# Mutating an antibody against a PKD domain

A serine in a short loop between two strands stood out at this binding site, with all three of the antibody's light-chain loops gathered around it. It belongs to the target, a PKD domain-containing protein from an uncultured Methanospirillum species.

Target sequence: MIITGIIPSPTPTPVPGEITAAFSADRRSGSAPIQVSFVDQSTGNPTSWVWNLGDGNTSTTRNVTHLYTTQGTYSVGLIVQNSASSGSIEKNGYITVT

Starting antibody Fv: VH: QVQLQQSGAELVRAGSSVKMSCKASGYTFTNHEINWVKQRPGQGLEWIGYIIPKWGYTSYNEKFKGKTTLTVDRSSSTAYMQLRSLTSEDAAVYFCARGKRRSTNSDDDDSQSWGQGTTLTVSS VL: DIQMTQTTSSLSASLGDRVTISCRASQDIDGDLNWYQQKPDGTVKLLIYYASYLESGVPSRFSGSGSGTDYSLTISNLEHEDIATYFCQQHDGNIYTFGGGTKLEIK

A model of the two together, with the target as the first chain:
């Protein structure tokens, strides 16, 4: 069945591009305590952010500044979404605190 | 094929707690969030919250903070919702629903999927 | 939380009609909105995502439009199987609230 005659669709709202999660940090190592600023670099028009900072803390802000107080290595992850799709990235051992 | 199989109907006393389950199959469980939705008889859909199974991160509708706890067991691909301090207002059908696919190059089906619902009855 | 309002709670129409169901958000949600159909037997399915994109397997007589705070679902050439309740849901941020629903009946 189905496609009978052509009625132009309404002009859609521009589609966000496919989401690609990305981020950077202002530093990746230092002596405890160390403050690290993470900046979202994701593309595809995300509308939500969930950070896993690797030390048991999370954040839902687009960019996050976090204080690491304990020596260790920390994996940092970011999940971003909109209603169409989501993207994720995890950088293993990204932060080293001495 | 994606399936979300919810646990059976519950009859529970007011004041007590209940924990219901949503077992996922046919996809990679950690690639999709699980949403929970409430529907009282004759009423609309009410979003409770979601959980990201990979990290256990939860987001709740403010109305349900303190009432609900969402958890997962990754080894059994099962999501759980616990409701506490039950009242007659909690009597409803509860759905679990998978979010759309992650945008990475996943082989998972990208459609949303809903469980069949779990009916909760609360007795005085 | 963002509030979603569907001011029309029920709507009657005839087979073959074009119907439009409206949804308004309490703040700009940048098109991050889904439409769902709940059949009388209780089953729910996604129709439209990101305001205007048709989910796979959904008939092309369904369409979505809108931006900012104002959104619409249109059903062309209404069929008996379209008897259902229709819900909008915003997906902006990490809180995903539903509208109150619009029940569609055939007169």
């Amino acid at each position: 069945m189905i496609i009978t005659g052509i009625i132009p669709s309404p002009t859609p709202t521009p589609v966000p591009g496919e989401i690609t999660a990305a981020f950077s940090a202002d530093r990746r190592s230092g002596s405890a305590p160390i403050q690290v600023s993470f900046v979202d670099q994701s593309t595809g028009n995300p509308t939500s952010w969930v950070w896993n900072l690797g030390d048991g803390n999370t954040s839902t802000t687009r960019n996050v500044t976090h204080l690491y107080t304990t020596q260790g290595t920390y994996s940092v992850g970011l999940i971003v979404q909109n209603s169409a799709s989501s993207g994720s990235i995890e950088k293993n051992g990204y932060i080293t605190v001495t | 094929q994606v399936q979300l199989q919810q646990s059976g109907a519950e009859l529970v006393r007011a004041g007590s707690s209940v924990k219901m389950s949503c077992k996922a199959s046919g996809y990679t469980f950690t690639n999709h969030e699980i949403n929970w939705v409430k529907q009282r008889p004759g009423q609309g859909l009410e979003w409770i919250g979601y959980i990201i199974p990979k990290w256990g991160y939860t987001s709740y509708n403010e109305k349900f903070k303190g009432k609900t706890t969402l958890t997962v067991d990754r080894s059994s691909s099962t999501a759980y919702m616990q409701l506490r301090s039950l009242t007659s207002e909690d009597a409803a059908v509860y759905f679990c629903a998978r979010g759309k696919r992650r945008s990475t190059n996943s082989d998972d089906d990208d459609s949303q999927s809903w469980g069949q619902g779990t009916t909760l009855t609360v007795s005085s | 939380d963002i509030q979603m309002t569907q001011t029309t709670s029920s709507l009657s129409a005839s087979l073959g009609d074009r119907v439009t169901i409206s949804c308004r958000a309490s703040q700009d949600i940048d098109g991050d909105l889904n439409w769902y159909q709940q059949k009388p037997d209780g089953t729910v399915k996604l129709l439209i995502y990101y305001a205007s994109y048709l989910e796979s397997g959904v008939p092309s007589r369904f369409s979505g439009s809108g931006s900012g705070t104002d959104y619409s679902l249109t059903i062309s050439n209404l069929e008996h199987e379209d008897i259902a309740t229709y819900f909008c849901q915003q997906h902006d941020g990490n809180i995903y609230t539903f509208g109150g629903g619009t029940k569609l009946e055939i007169k």

Numbering runs sequentially along each chain, not by an antibody scheme. Every structure and change in binding here was predicted by computation, not measured.

The serine was target S83. While the light chain surrounded its loop, the heavy chain's second binding loop, CDR-H2, covered a hydrophobic patch at target V50 and I79. Each round mutated the best design so far, called the reference, and was compared with it.

## Round 1: light-chain Y50->L

Light-chain Y50, in CDR-L2, rested on target P16 and hydrogen-bonded through its backbone to S83. With leucine there, the antibody was predicted to bind much more weakly. No reliable pose emerged, but leucine may have been a poor substitute for a flat ring against proline.

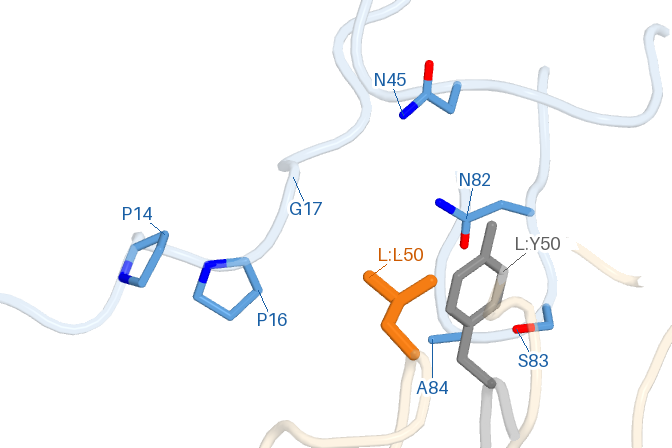
Light-chain Y50->L near target P16, N82 and S83, with the old side chain gray, the new one orange and target residues blue. Each close-up shows one of several predicted models, with close polar atoms joined by dashes; the text goes by what most predictions agree on, which may be fewer bonds.

## Round 2: heavy-chain R102->G and light-chain N34->D

Heavy-chain R102, in CDR-H3, grazed target I79 and S86 through S88, while light-chain N34, in CDR-L1, just reached S83. The pair was predicted to bind far more weakly and could not be placed with confidence. Glycine may have loosened the loop, or aspartate buried a charge; their effects were not separated.

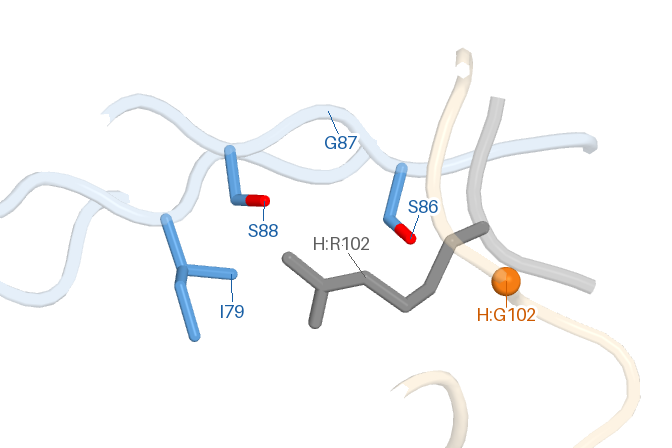
Heavy-chain R102->G beside target I79, S86, G87 and S88.

## Round 3: heavy-chain Y57->R

In CDR-H2, heavy-chain Y57 lay against target V50 and T60. The arginine variant was predicted to bind much more weakly. Its placement was uncertain, though a flexible, charged side chain plausibly suited the methyl groups of valine and threonine less well than a ring.

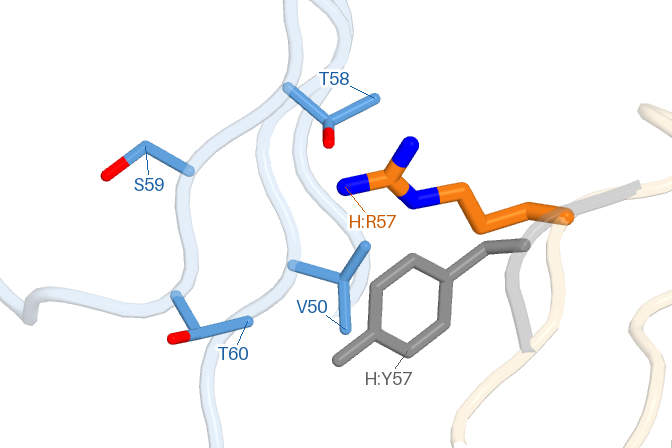
Heavy-chain Y57->R, laid onto the earlier pose, near target V50, T58 and T60.

## Round 4: heavy-chain Y57->W and S103->A

Tryptophan enlarged the ring over target V50 and T60, and alanine replaced a CDR-H3 serine that skimmed target E18 and S86. This design was predicted to bind far more weakly, with no dependable pose. Crowding by the larger ring was one possibility, but the serine mutation could also have been responsible.

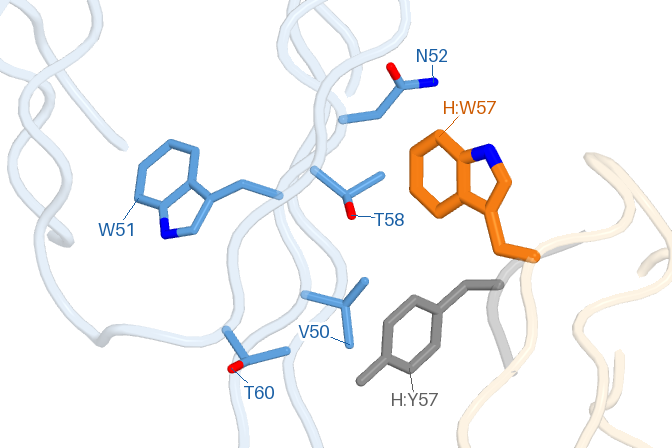
Heavy-chain Y57->W, laid onto the earlier pose, near target V50, N52 and T60.

## Round 5: heavy-chain K100->R and R102->Y

Both CDR-H3 residues made only glancing contact, K100 with target S83 and A84, and R102 with target I79 and S86 through S88. The double mutant was predicted to bind more tightly and became the reference.

Heavy-chain R100 pressed against target A84 and hydrogen-bonded to its backbone. Heavy-chain Y102 lay on target I79 and S86 and formed a backbone-to-backbone hydrogen bond with S88, while heavy-chain Y57 gained contact with target T58. Arginine's broad donor group and tyrosine's ring both seemed suitable, and this round alone could credit neither.

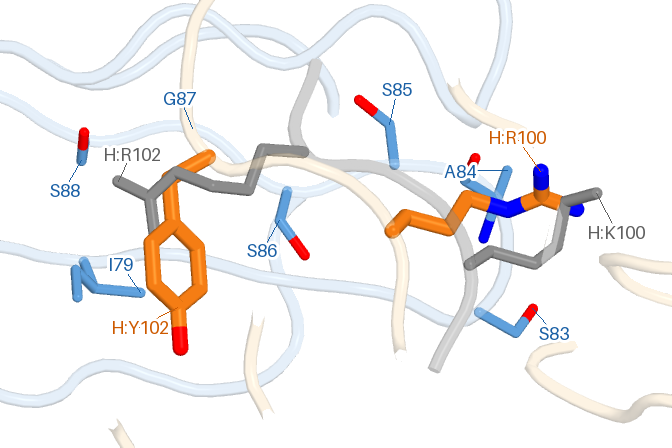
Heavy-chain K100->R and R102->Y with target I79, A84, S86 and S88.

## Round 6: light-chain Y49->W

The light-chain framework residue Y49 sat against target A84. Given tryptophan instead, the antibody was predicted to bind much more weakly. No trustworthy pose was available to explain this, although space beside the target loop may have been too tight for a double ring.

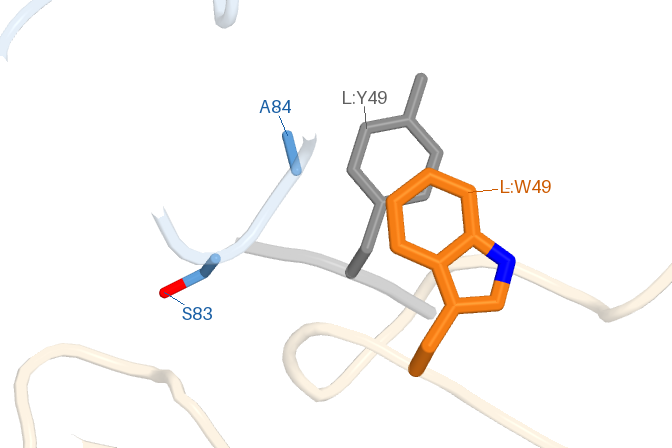
Light-chain Y49->W beside target S83 and A84.

## Round 7: light-chain D32->Y

Light-chain D32, in CDR-L1, nestled against target T47, N82 and S83, hydrogen-bonding to T47 and to both the side chain and backbone of S83. The mutant was predicted to bind more weakly. Tyrosine kept the packing but traded those bonds for bonding to the target N45 backbone, suggesting that a compact carboxylate better matched the hydroxyl groups here.

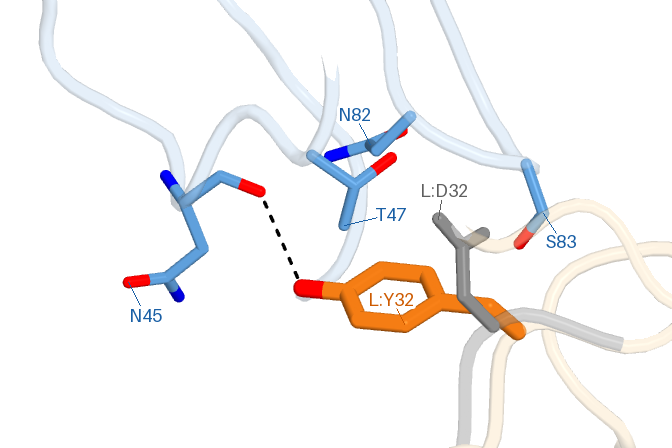
Light-chain D32->Y among target N45, T47, N82 and S83.

## Round 8: heavy-chain Y102->R

This reversal removed the tyrosine that covered target I79 and S86 and paired with the S88 backbone. The variant was predicted to bind about as tightly as the reference, which kept its tyrosine.

The arginine leaned on target S85. Light-chain N34 gained a hydrogen bond to target S83, and heavy-chain E33 lost one to target Q81. Because this variant differed from the start only by heavy-chain K100->R, that mutation probably supplied most of the gain in round 5.

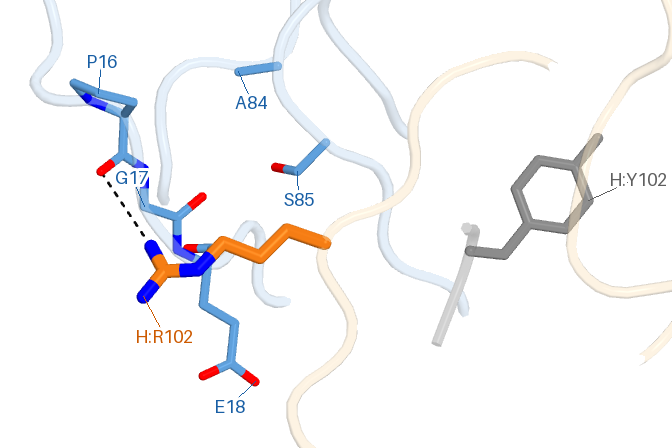
Heavy-chain Y102->R near target E18, A84 and S85, with the old binder laid onto the new pose.

## Round 9: heavy-chain D110->V

Heavy-chain D110, in CDR-H3, only brushed target A84. With valine, the design was predicted to bind far more weakly and had no convincing pose. So faint a contact did not explain the loss; perhaps aspartate helped shape its own loop.

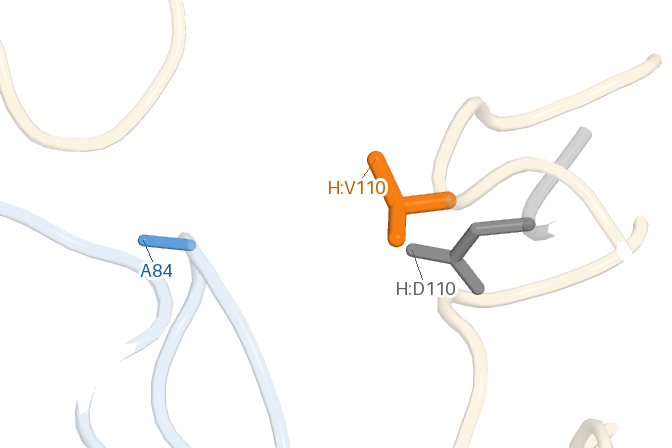
Heavy-chain D110->V beside target A84.

## Round 10: heavy-chain T104->H

Heavy-chain T104, also in CDR-H3, made marginal contact with target I19 and T20. The histidine variant was predicted to bind more tightly and was carried forward. Histidine settled against target E18 and hydrogen-bonded to the backbones of I19 and S86, while heavy-chain R100 gained packing with target S85. The polar ring probably spanned a gap that threonine could not.

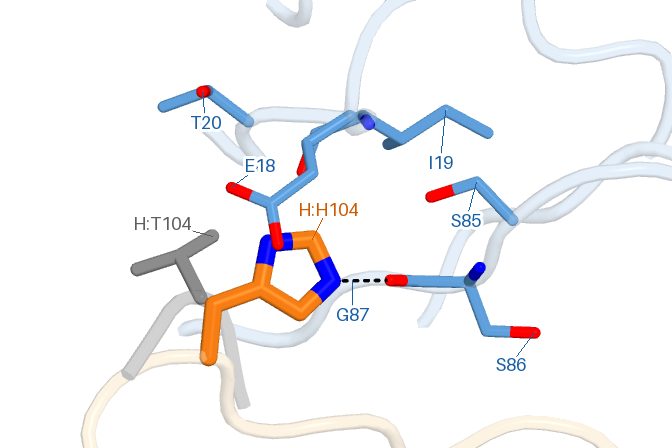
Heavy-chain T104->H with target E18, I19, T20 and S86.

## Round 11: heavy-chain Y102->K

Lysine replaced the tyrosine that met target I79, S86 and the S88 backbone. The resulting antibody was predicted to bind more weakly.

The lysine lay against target E18, its backbone bonding to S85, and heavy-chain R101 gained a hydrogen bond to target S88. However, heavy-chain H104 lost its bond to the target S86 backbone, and light-chain Y53 left target V15. Since arginine had been tolerated before H104 arrived, disturbance of these neighbors seemed a likelier cause than positive charge itself.

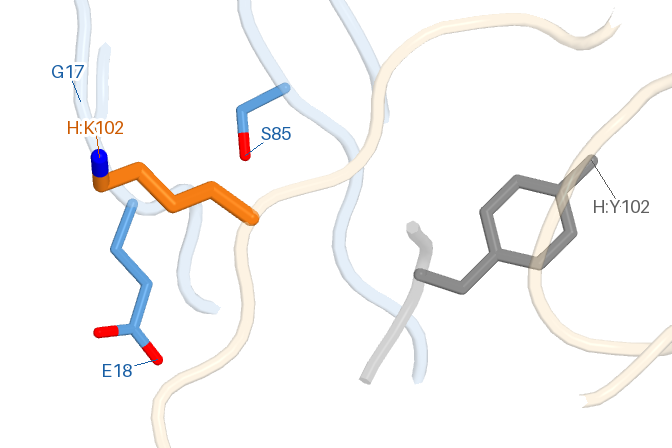
Heavy-chain Y102->K near target G17, E18 and S85, with the old binder laid onto the new pose.

## Round 12: heavy-chain I52->L and light-chain D92->S

Heavy-chain I52, in CDR-H2, covered target V50 and I79, and light-chain D92, in CDR-L3, lightly touched target T47. Together the mutations gave a design predicted to bind much more weakly. Its pose was unresolved. Leucine's different branching may have fitted the patch poorly, but neither mutation was tested alone.

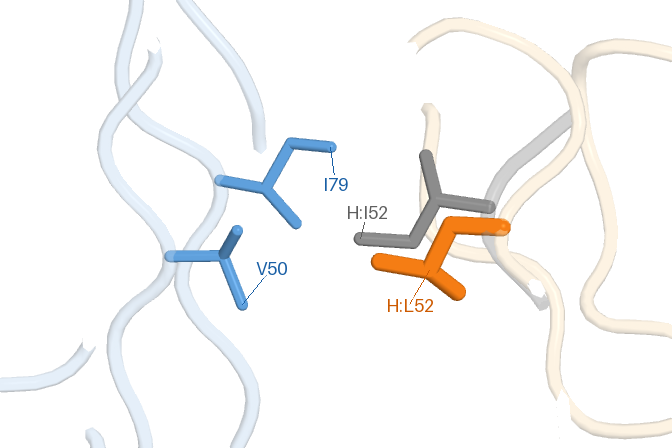
Heavy-chain I52->L beside target V50 and I79.

## Round 13: heavy-chain W55->H

Heavy-chain W55, in CDR-H2, spread across target V50, N52, G77, L78 and I79. With histidine, the antibody was predicted to bind more weakly. It adopted a different pose, in which the new residue merely grazed target L67. The smaller, more polar ring probably could not cover the surface left open by target G77, which has no side chain.

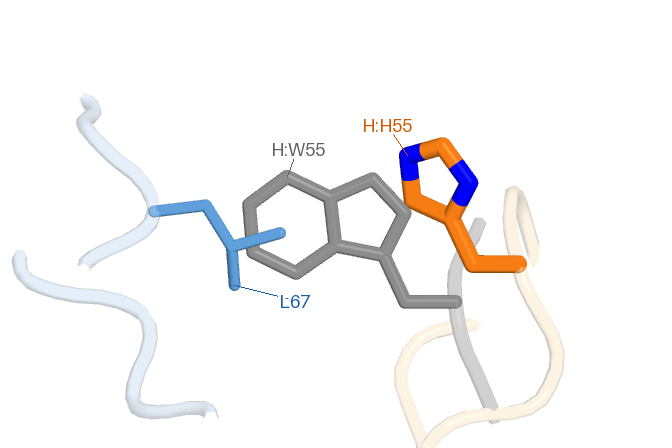
Heavy-chain W55->H near target L67, with the old binder laid onto the new pose.

## Round 14: heavy-chain E33->D and I52->L

Heavy-chain E33, in CDR-H1, hydrogen-bonded to target Q81, and heavy-chain I52 bridged target V50 and I79. This combination was predicted to bind far more weakly.

The shorter aspartate scarcely reached Q81, and leucine held only V50. Heavy-chain W55 picked up target W51, while heavy-chain H104 lost its bond to the target S86 backbone. Reduced reach, altered branching or both could have caused the decline.

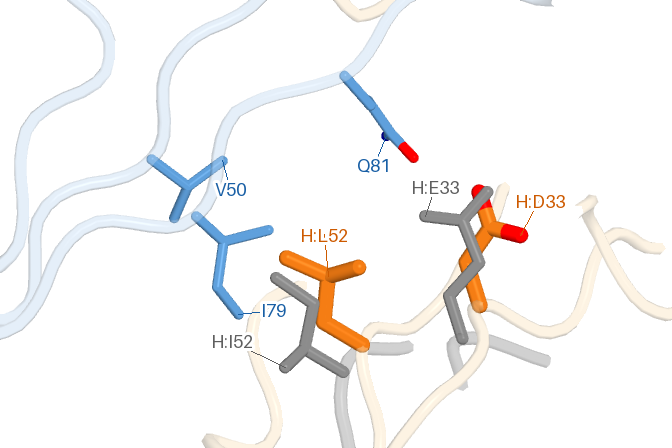
Heavy-chain E33->D and I52->L with target V50, I79 and Q81.

## Round 15: light-chain Y96->R

From CDR-L3, light-chain Y96 hydrogen-bonded to target Q81. The arginine mutant, predicted to bind more tightly, became the reference. It bonded to the same glutamine, so the contacts did not explain the gain. Arginine may have offered better geometry for donating to the amide oxygen.

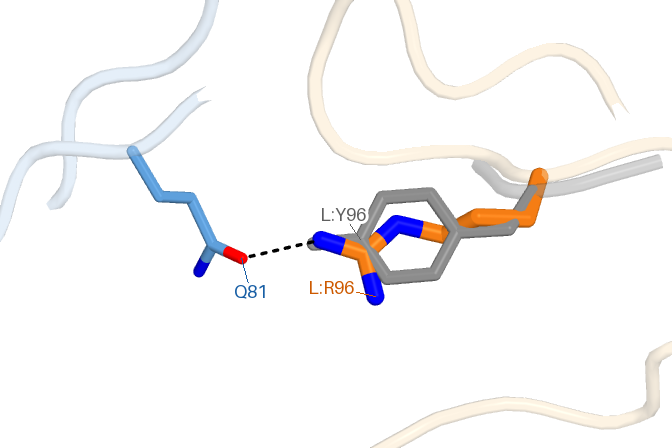
Light-chain Y96->R beside target Q81.

## Round 16: heavy-chain Y57->L and light-chain N34->H

Heavy-chain Y57 rested on target V50, T58 and T60, while light-chain N34 sat at the edge of target S83. The double mutant was predicted to bind much more weakly and could not be positioned reliably. Losing the ring, adding bulk near S83, or both might have been to blame.

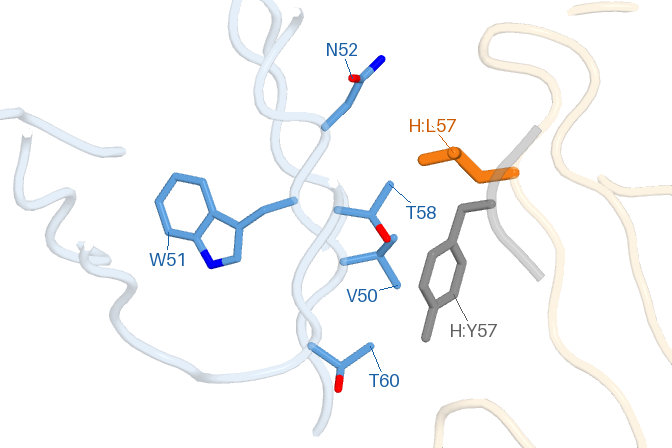
Heavy-chain Y57->L near target V50, T58 and T60.

## Round 17: heavy-chain Y50->V

Heavy-chain Y50, in CDR-H2, made faint contact with target V50 and Q81. Valine gave a design predicted to bind more weakly. It had no consistent contact with the target, although light-chain Y50 gained packing against target A84. The heavy-chain ring may have filled space that supported its neighbors.

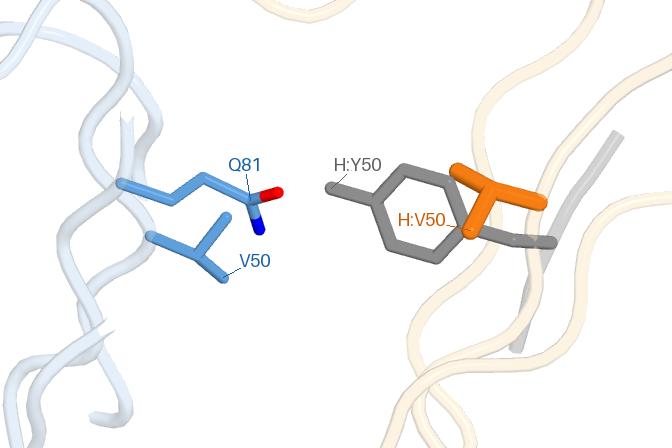
Heavy-chain Y50->V near target V50 and Q81.

## Round 18: heavy-chain R100->Q

Heavy-chain R100 lay along target A84 and S85 and bonded to the A84 backbone. With glutamine, the antibody was predicted to bind far more weakly.

Glutamine still touched S85 and hydrogen-bonded to target S86 and the backbones of N82 and S83. Light-chain Y50 gained contact with target A84, while light-chain H91 lost target N82. The new bonds apparently could not replace arginine's reach or charge.

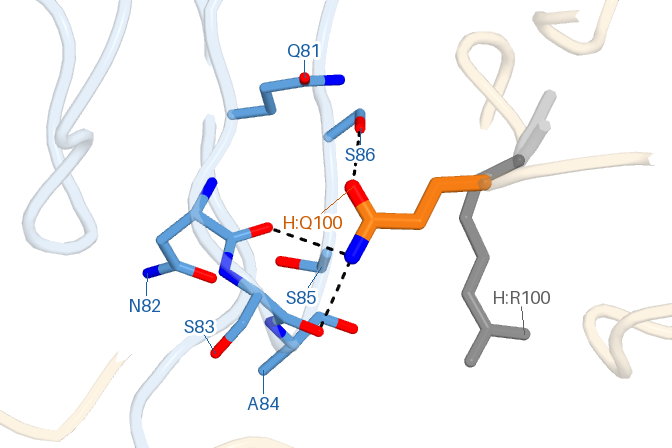
Heavy-chain R100->Q with target N82, S83, A84, S85 and S86.

## The resulting design

The best design came from round 15 and carried heavy-chain K100->R, R102->Y and T104->H with light-chain Y96->R. It was predicted to bind much more tightly than the start, and its interface was modelled with confidence.

Final sequence: VH: QVQLQQSGAELVRAGSSVKMSCKASGYTFTNHEINWVKQRPGQGLEWIGYIIPKWGYTSYNEKFKGKTTLTVDRSSSTAYMQLRSLTSEDAAVYFCARGRRYSHNSDDDDSQSWGQGTTLTVSS VL: DIQMTQTTSSLSASLGDRVTISCRASQDIDGDLNWYQQKPDGTVKLLIYYASYLESGVPSRFSGSGSGTDYSLTISNLEHEDIATYFCQQHDGNIRTFGGGTKLEIK

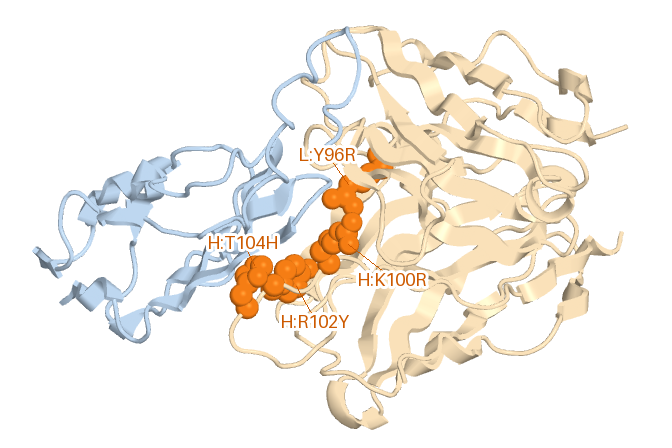
The whole final complex, with the target pale blue, the binder pale orange and side chains that differ from the start as orange spheres.

## What this target wanted from a binder

Over target V50 and I79, the predictions favored closely fitted hydrophobic side chains: a broad tryptophan at heavy-chain 55, tyrosine at 57 and probably isoleucine at 52. Around the target S83 loop, they favored a short acceptor at light-chain D32, tyrosines at light-chain 49 and 50, and a long, charged donor at heavy-chain R100.

Target Q81 was best served by long polar partners, light-chain R96 and possibly heavy-chain E33. Near target E18 and S86, the preference was for a hydrogen-bonding ring, heavy-chain H104. Heavy-chain 102 was less clear-cut, with tyrosine and arginine comparable but lysine poorer in a later reference.

The predictions argued against resizing the aromatic anchors, giving up the light-chain D32 carboxylate, or shortening heavy-chain R100. They also discouraged treating light contact as freedom to mutate, since valine at either heavy-chain Y50 or D110 weakened predicted binding.